User: A methionine juts from a helix of my target, a clostridial Asp23/Gls24 family envelope stress response protein. How does my 65-residue minibinder meet that site?

Target: MANVGISPESKGKIVYNESIVKGIVAIAVESVEGVKIKVDKKGKSTLKDSVKIVSDKNGIYVTVCVSILYGYNVPDVSYNIQHEIRQNVESMSKYKISKVDVFINDVLFDSALSDN

Starting binder: NNSASERAAIAARQLGKLKDPEMRKKLRKYLKEDLGETEKEVDDALREFMEEIMLAAAYIEKALQ

Predicted starting complex, target first:
Amino acid sequence: MANVGISPESKGKIVYNESIVKGIVAIAVESVEGVKIKVDKKGKSTLKDSVKIVSDKNGIYVTVCVSILYGYNVPDVSYNIQHEIRQNVESMSKYKISKVDVFINDVLFDSALSDN
Amino acid sequence: NNSASERAAIAARQLGKLKDPEMRKKLRKYLKEDLGETEKEVDDALREFMEEIMLAAAYIEKALQ
Repeated sequence: MANVGISPESKGKIVYNESIVKGIVAIAVESVEGVKIKVDKKGKSTLKDSVKIVSDKNGIYVTVCVSILYGYNVPDVSYNIQHEIRQNVESMSKYKISKVDVFINDVLFDSALSDN
Repeated sequence: NNSASERAAIAARQLGKLKDPEMRKKLRKYLKEDLGETEKEVDDALREFMEEIMLAAAYIEKALQ
């Protein structure tokens, strides 16, 4: 047994390369039309606060918070985000995705996203 | 449900994607700019991430012998 006792953060296992996985998640979300990871008031991505990674023996649990462009279908976008996250993480790592939860925190109107 | 040979092939593709210069550029950008990591922290994280994949691939090849 390599570890003695349970670390304070390990009610489930923690992904040791969490930053790489968060980066992969960000890339996956940015590939989906009509969404972006929520940005702060400075226009900077809040990846640290918008993506949560937890792991256990069954795999990785990803929670992501996104902003959606007005007019996009939430269930369709949510499915596409889940699909892209699973595809990207599993194609670039040894980790298996157990669950992806997508929260739509904001709706962005034409002035924020339509110029793109 | 992949065979051991298919898992080794999958690991090789995973390493190939992580070695892609454009993929590494995007990852470095997010880790440095959004997560605030230093260049060394990014390099260390990528190296460790790829080492885990390489170890799994070597272990699978060894088990097939």

Expert: All structures and binding outcomes here are computed predictions, not measurements. That methionine, target Met92, touches binder Gln14, Lys17 and Leu18 in helix 1, and Met23 in helix 2. Helix 2 also lies along the target helix bearing Ser19, Gly23 and Ile27, while helix 3 covers target Ile20.

User: If the first step introduces p.Ala45Met and p.Leu46Val, should we expect the binder to improve?

Expert: No, expect a decline, so the start remains the current lead. Both original helix 3 residues rest on target Ile20, and the variant has no reliable placement. Enlarging one while shrinking its neighbor may spoil that fit.

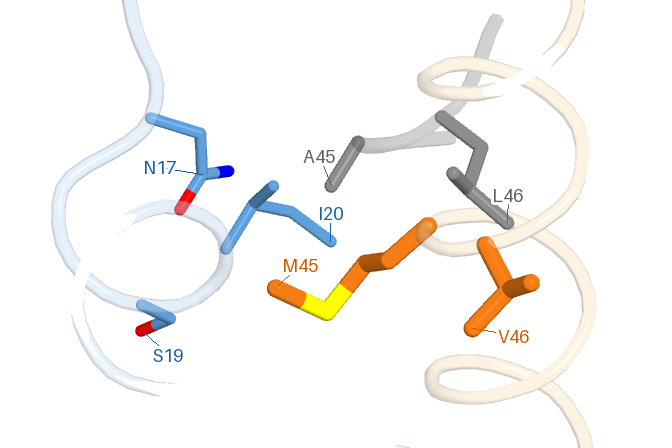
Binder p.Ala45Met and p.Leu46Val near target Ile20, with old side chains gray, new ones orange and target residues blue. The close-ups each come from a single predicted structure, whose polar contacts are dashed; the description keeps to bonds found in a majority of the models.

User: Is p.Leu31Glu with p.Glu33Lys an upgrade or a downgrade?

Expert: A large predicted downgrade. In helix 2, binder Leu31 touches target Ser19, whereas binder Glu33 has no lasting partner. The variant's position is uncertain, but a charge at 31 could be costly to bury.

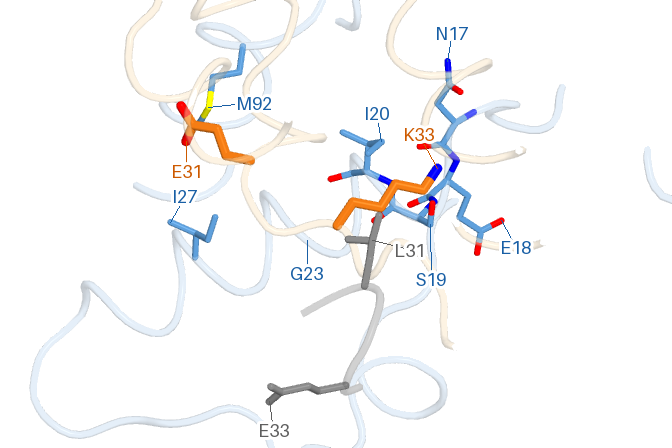
Binder p.Leu31Glu and p.Glu33Lys, overlaid on the earlier pose, near target Ser19 and Ile20.

User: Does p.Lys17Arg with p.Phe49Ser weaken or strengthen binding?

Expert: It strengthens predicted binding, and both mutations enter the current lead. Binder Arg17 keeps lysine's contacts with target Ser91 and Met92 and adds a hydrogen bond to Asn88, as suits arginine's broad, donor-rich tip. In helix 3, Ser49 retains target Ile20 but gives up phenylalanine's contacts with Asn17, Val21, Ile24 and Ser93. Either mutation could be responsible.

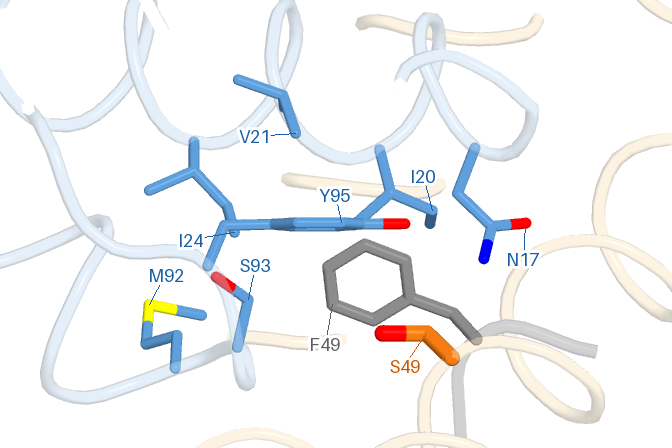
Binder p.Phe49Ser among target Asn17, Ile20, Val21 and Ile24.

User: Is the binder worse than the current lead after p.Arg17Phe and p.Ala45Asp?

Expert: Yes, it is predicted to bind worse. Binder Phe17 still touches target Met92 but cannot hydrogen-bond to Asn88 or Ser91, and binder Leu18 loses its contact. Binder Asp45 stays on target Ile20 and gains a hydrogen bond to Asn17, apparently without compensating.

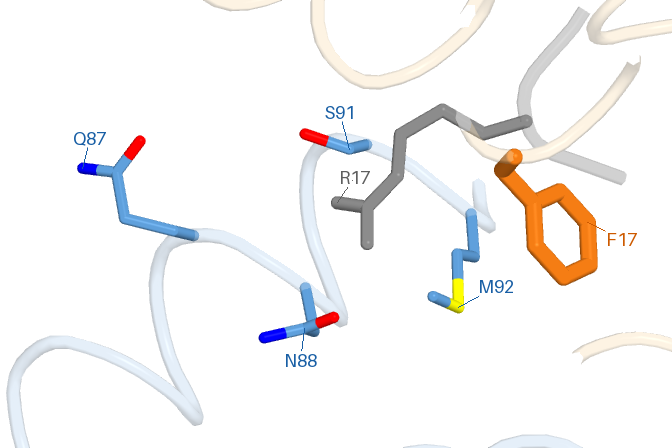
Binder p.Arg17Phe beside target Asn88, Ser91 and Met92.

User: How does p.Leu31His with p.Ile53Leu stack up against the current lead?

Expert: Far behind it in the predictions. Binder Leu31 meets target Ser19, and Ile53 in helix 3 meets target Ser93. No dependable arrangement emerges for the variant, so contacts cannot separate the effects of the polar ring and the altered branching.

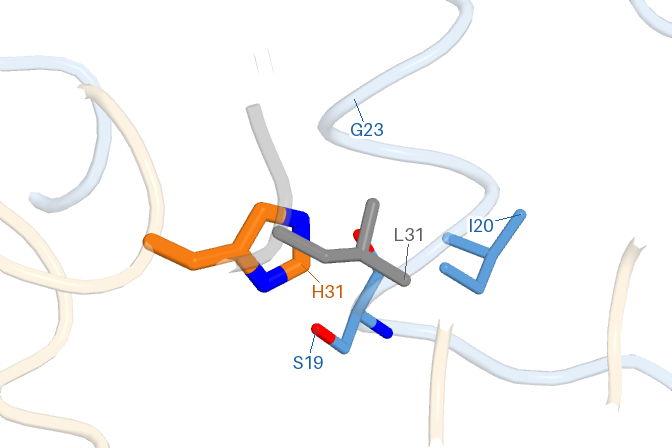
Binder p.Leu31His near target Ser19, Ile20 and Gly23.

User: Should we expect improvement from p.Leu18Lys and p.Met23Ile?

Expert: No, expect a steep decline. Binder Leu18 and Met23 both lie against target Met92, with the latter also reaching target Ile27. The new complex is unresolved, but added charge and a stiffer side chain may suit this greasy patch poorly.

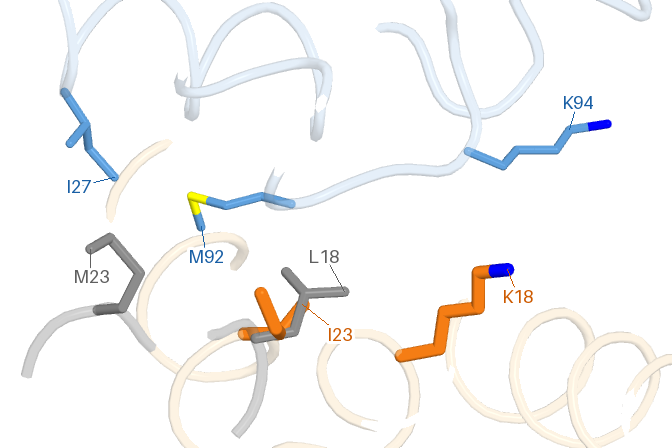
Binder p.Leu18Lys and p.Met23Ile, overlaid on the earlier pose, near target Ile27 and Met92.

User: Would p.Leu27Ile with p.Glu52Thr be an upgrade or a downgrade?

Expert: A major downgrade, as modelled. Binder Leu27 nestles against target Gly23, Ile24 and Ile27. Glu52 in helix 3 hydrogen-bonds to target Asn17 and Tyr95 and touches Lys94. The variant cannot be placed with confidence; isoleucine may fit differently, and threonine probably lacks glutamate's reach.

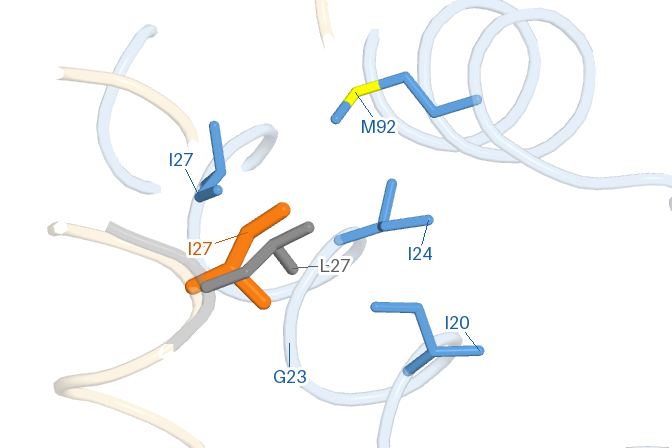
Binder p.Leu27Ile facing target Gly23, Ile24 and Ile27.

User: Does p.Glu52Ile alone weaken or strengthen binding?

Expert: It sharply weakens predicted binding, leaving no trustworthy pose. Isoleucine's side chain cannot replace glutamate's hydrogen bonds to target Asn17 and Tyr95. This step isolates binder position 52 and suggests that its polar contacts matter.

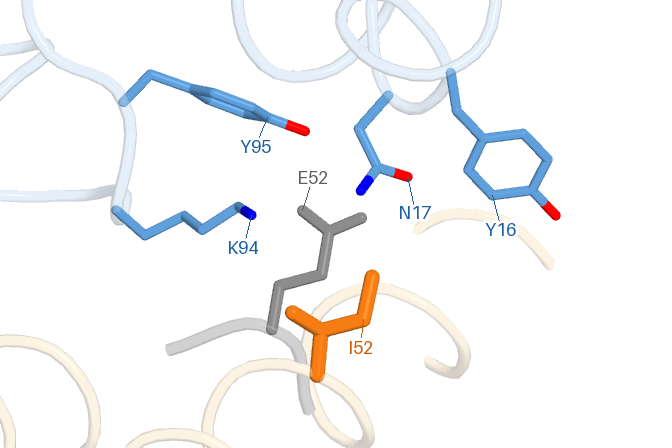
Binder p.Glu52Ile, overlaid on the earlier pose, near target Asn17, Lys94 and Tyr95.

User: Is binding worse after p.Ile10Arg and p.Tyr30His?

Expert: No, it is predicted to be better, and both mutations carry forward. Neither residue at binder position 10, in helix 1, holds a steady contact. In helix 2, His30 keeps tyrosine's packing against target Ala26 and hydrogen bond to target Glu30, but leaves Ile27. Binder Asp34 gains packing against target Ser45. These small shifts do not clearly explain the gain.

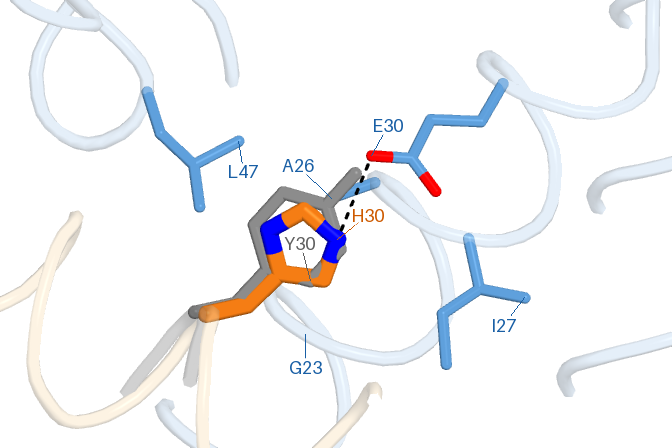
Binder p.Tyr30His beside target Ala26, Ile27 and Glu30.

User: Where does p.Lys26Asn with p.Leu31Ile stand against the current lead?

Expert: Far behind on computed binding. Binder Asn26 touches target Ile27, as lysine does. Binder Ile31 presses against target Ser19 and Ile20, which leucine only grazes along with Gly23. The contacts leave this loss unexplained.

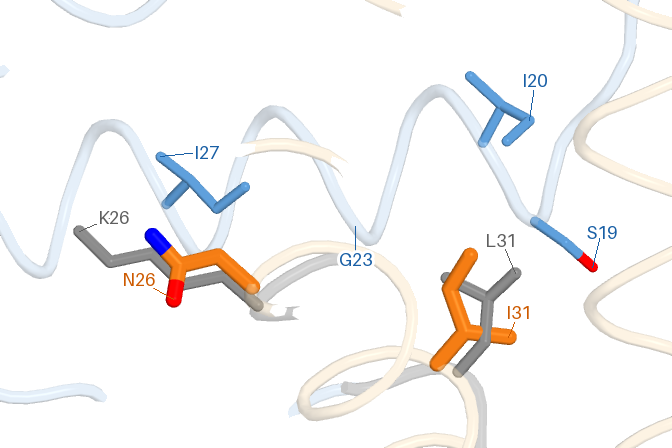
Binder p.Leu31Ile and p.Lys26Asn near target Ser19, Ile20 and Ile27.

User: If we introduce just p.Leu31Gln, should the binder improve?

Expert: No, expect a decline. Glutamine trades leucine's light touch on target Ser19, Ile20 and Gly23 for a hydrogen bond to Ser19. That bond may not repay the cost of stripping water from an amide.

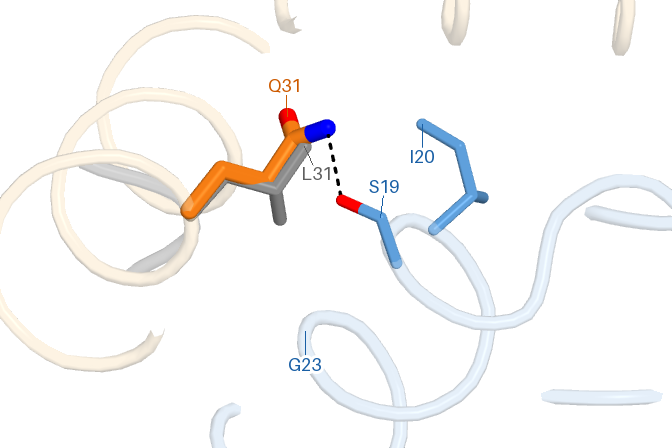
Binder p.Leu31Gln beside target Ser19, Ile20 and Gly23.

User: Upgrade or downgrade for p.Asp34Val with p.Ile53Val?

Expert: A severe predicted downgrade, with no convincing placement. Asp34 in helix 2 hydrogen-bonds to target Ser45 and touches Leu47, while binder Ile53 touches target Ser93. Valine cannot make that bond at 34 and shortens the reach at 53; either could matter.

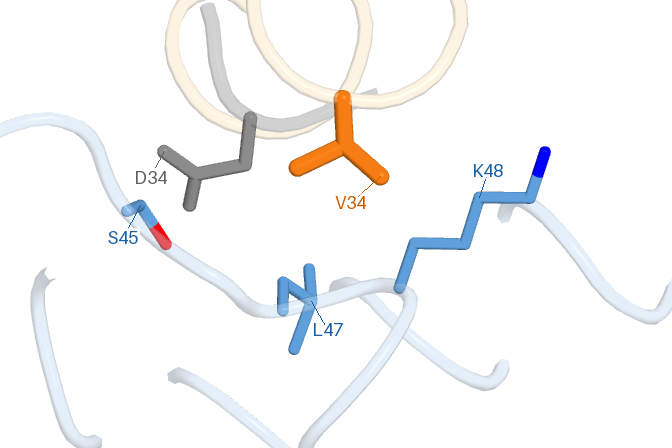
Binder p.Asp34Val near target Ser45, Leu47 and Lys48.

User: Do p.Arg17Leu and p.Ile53Pro weaken or strengthen binding?

Expert: They greatly weaken modelled binding. Binder Leu17 keeps target Met92 but forfeits the hydrogen bonds to Asn88 and Ser91. Binder Pro53 loses target Ser93 and, lacking a backbone amide hydrogen, may distort helix 3. Binder Leu31 settles onto target Ile20 without rescuing the design.

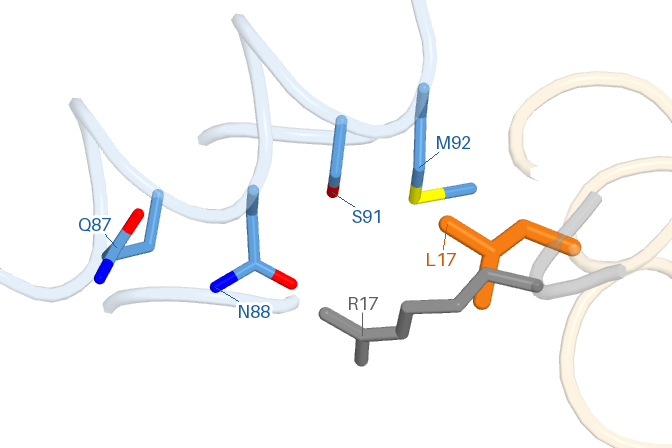
Binder p.Arg17Leu facing target Asn88, Ser91 and Met92.

User: Do p.Ala11Leu and p.Gln14Ala make a worse binder than the current lead?

Expert: No, a better one is predicted, and both helix 1 mutations are kept. Binder Leu11 reaches target Lys94, where alanine has no steady contact. Binder Ala14 sits against target Met92 and Ser93, giving up glutamine's contact with Ser91 and hydrogen bonds to the backbone of Glu90 and Ser93. Binder Arg10 now bonds to that same backbone, perhaps because alanine leaves it room.

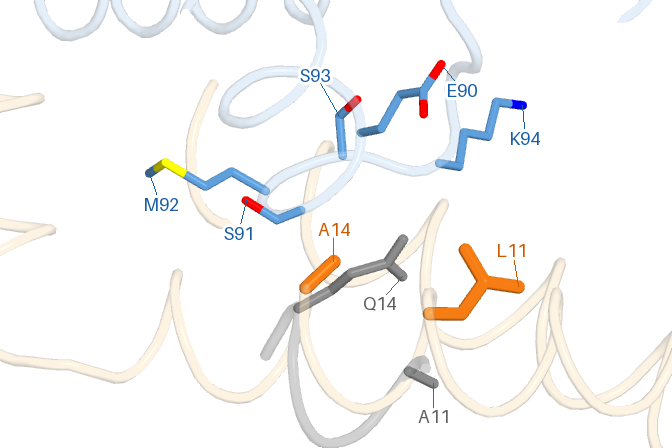
Binder p.Gln14Ala and p.Ala11Leu along target Glu90 through Lys94.

User: How does p.Arg17Glu with p.Glu37Ile compare with the current lead?

Expert: It falls far behind in predicted binding, and its pose is unclear. Binder Arg17 hydrogen-bonds to target Asn88 and Ser91, and Glu37, in a binder loop, to target Ser19. Glutamate lacks arginine's donors and isoleucine is nonpolar, so both attachments plausibly suffer.

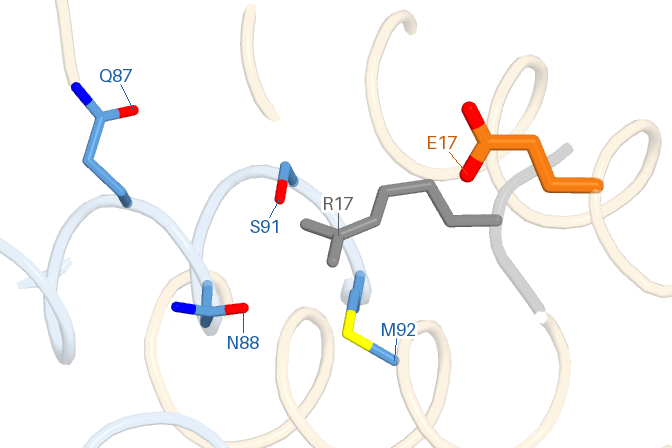
Binder p.Arg17Glu, overlaid on the earlier pose, near target Asn88 and Ser91.

User: Should we expect p.Arg17Phe with p.His30Phe to help?

Expert: No, expect a large decline. Binder Phe17 leaves target Asn88, Ser91 and Met92 for Ile27, while binder Phe30 leaves target Ala26 and Glu30 for Leu47. Binder Arg10 also loses part of its hold on the target backbone. Nonpolar contacts seem a poor substitute for the lost hydrogen bonds.

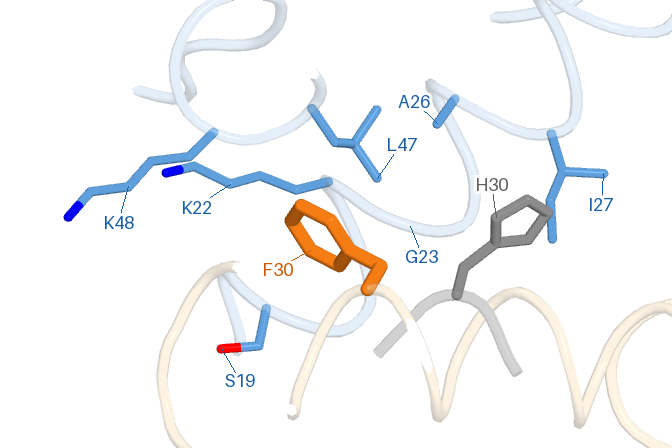
Binder p.His30Phe near target Ala26, Ile27 and Leu47.

User: Is p.Asn2Glu an upgrade or a downgrade?

Expert: A predicted upgrade, which becomes the current lead. Asn2, in the binder's opening loop, has no regular partner, but Glu2 lies against target Lys96, possibly drawn by its opposite charge. Binder Arg10 also gains contact with that lysine, and binder Arg13 with target Ser91.

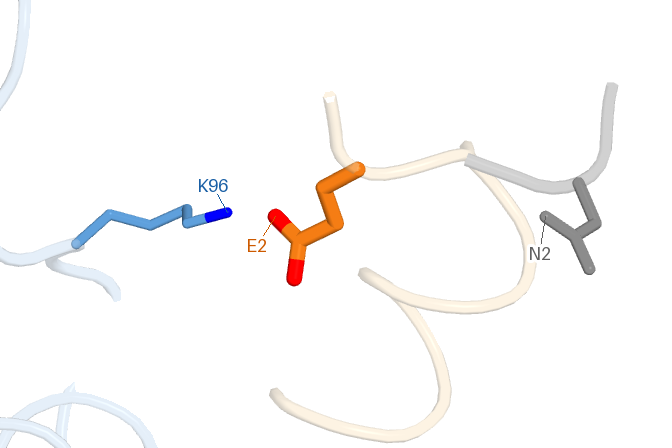
Binder p.Asn2Glu beside target Lys96, with the old binder overlaid on the new pose.

User: Does p.Leu18Val with p.Ile53Ala weaken or strengthen binding?

Expert: It greatly weakens predicted binding. Binder Val18 meets target Met92, which leucine only brushes, but binder Ala53 loses target Ser93 and Lys94. Despite new packing elsewhere, binder Glu2 leaves target Lys96, and binder Arg10 loses its bonds to the backbone of target Ser93 and Tyr95. Bulk at 53 may help seat this target loop, though no step isolates it.

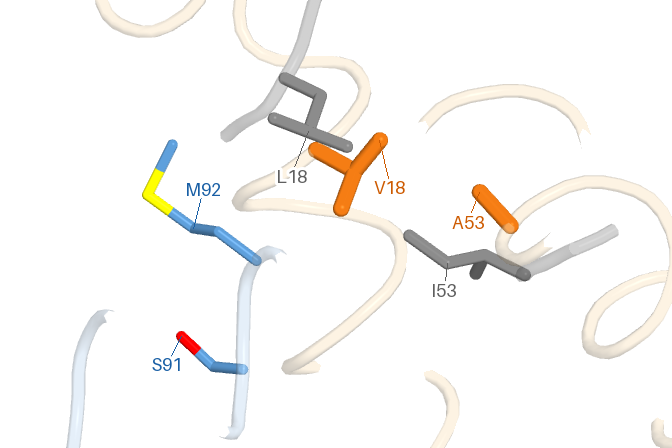
Binder p.Ile53Ala and p.Leu18Val near target Ser91 and Met92, with the old binder overlaid on the new pose.

User: Which design is best overall?

Expert: The current lead, predicted to bind far better than the start, with a confidently modelled interface. It carries p.Asn2Glu, p.Ile10Arg, p.Ala11Leu, p.Gln14Ala, p.Lys17Arg, p.Tyr30His and p.Phe49Ser.

Final binder: NESASERAARLARALGRLKDPEMRKKLRKHLKEDLGETEKEVDDALRESMEEIMLAAAYIEKALQ

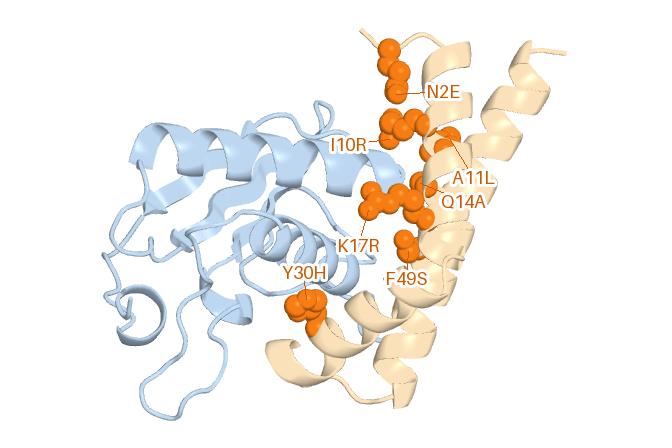
The final complex, with the target pale blue, the binder pale orange and side chains that differ from the start as orange spheres.

User: So what does this target want from a binder?

Expert: The predictions favor a nonpolar center ringed by hydrogen bonds. Centrally, binder Met23 and Leu27 cover target Met92, with Leu27 extending to target Gly23, Ile24 and Ile27. Binder Leu31, Ala45, Leu46 and a small Ser49 surround target Ile20.

Along target Glu90 to Lys96, they favor binder Arg10 bonding to the backbone beside a small Ala14, hydrophobic bulk at 11 and 53, and glutamate at 2. Around the rim, they favor polar partners: binder Arg17 for target Asn88 and Ser91, binder His30 for target Glu30, binder Glu37 for target Ser19, and binder Glu52 for target Asn17 and Tyr95.

They disfavor making those rim residues hydrophobic, putting charge into the center, or replacing binder Leu31 or Ile53, even with similar side chains. The evidence is most direct at binder positions 2, 31 and 52, where mutations occur alone; the rest is inferred from paired mutations and modelled contacts.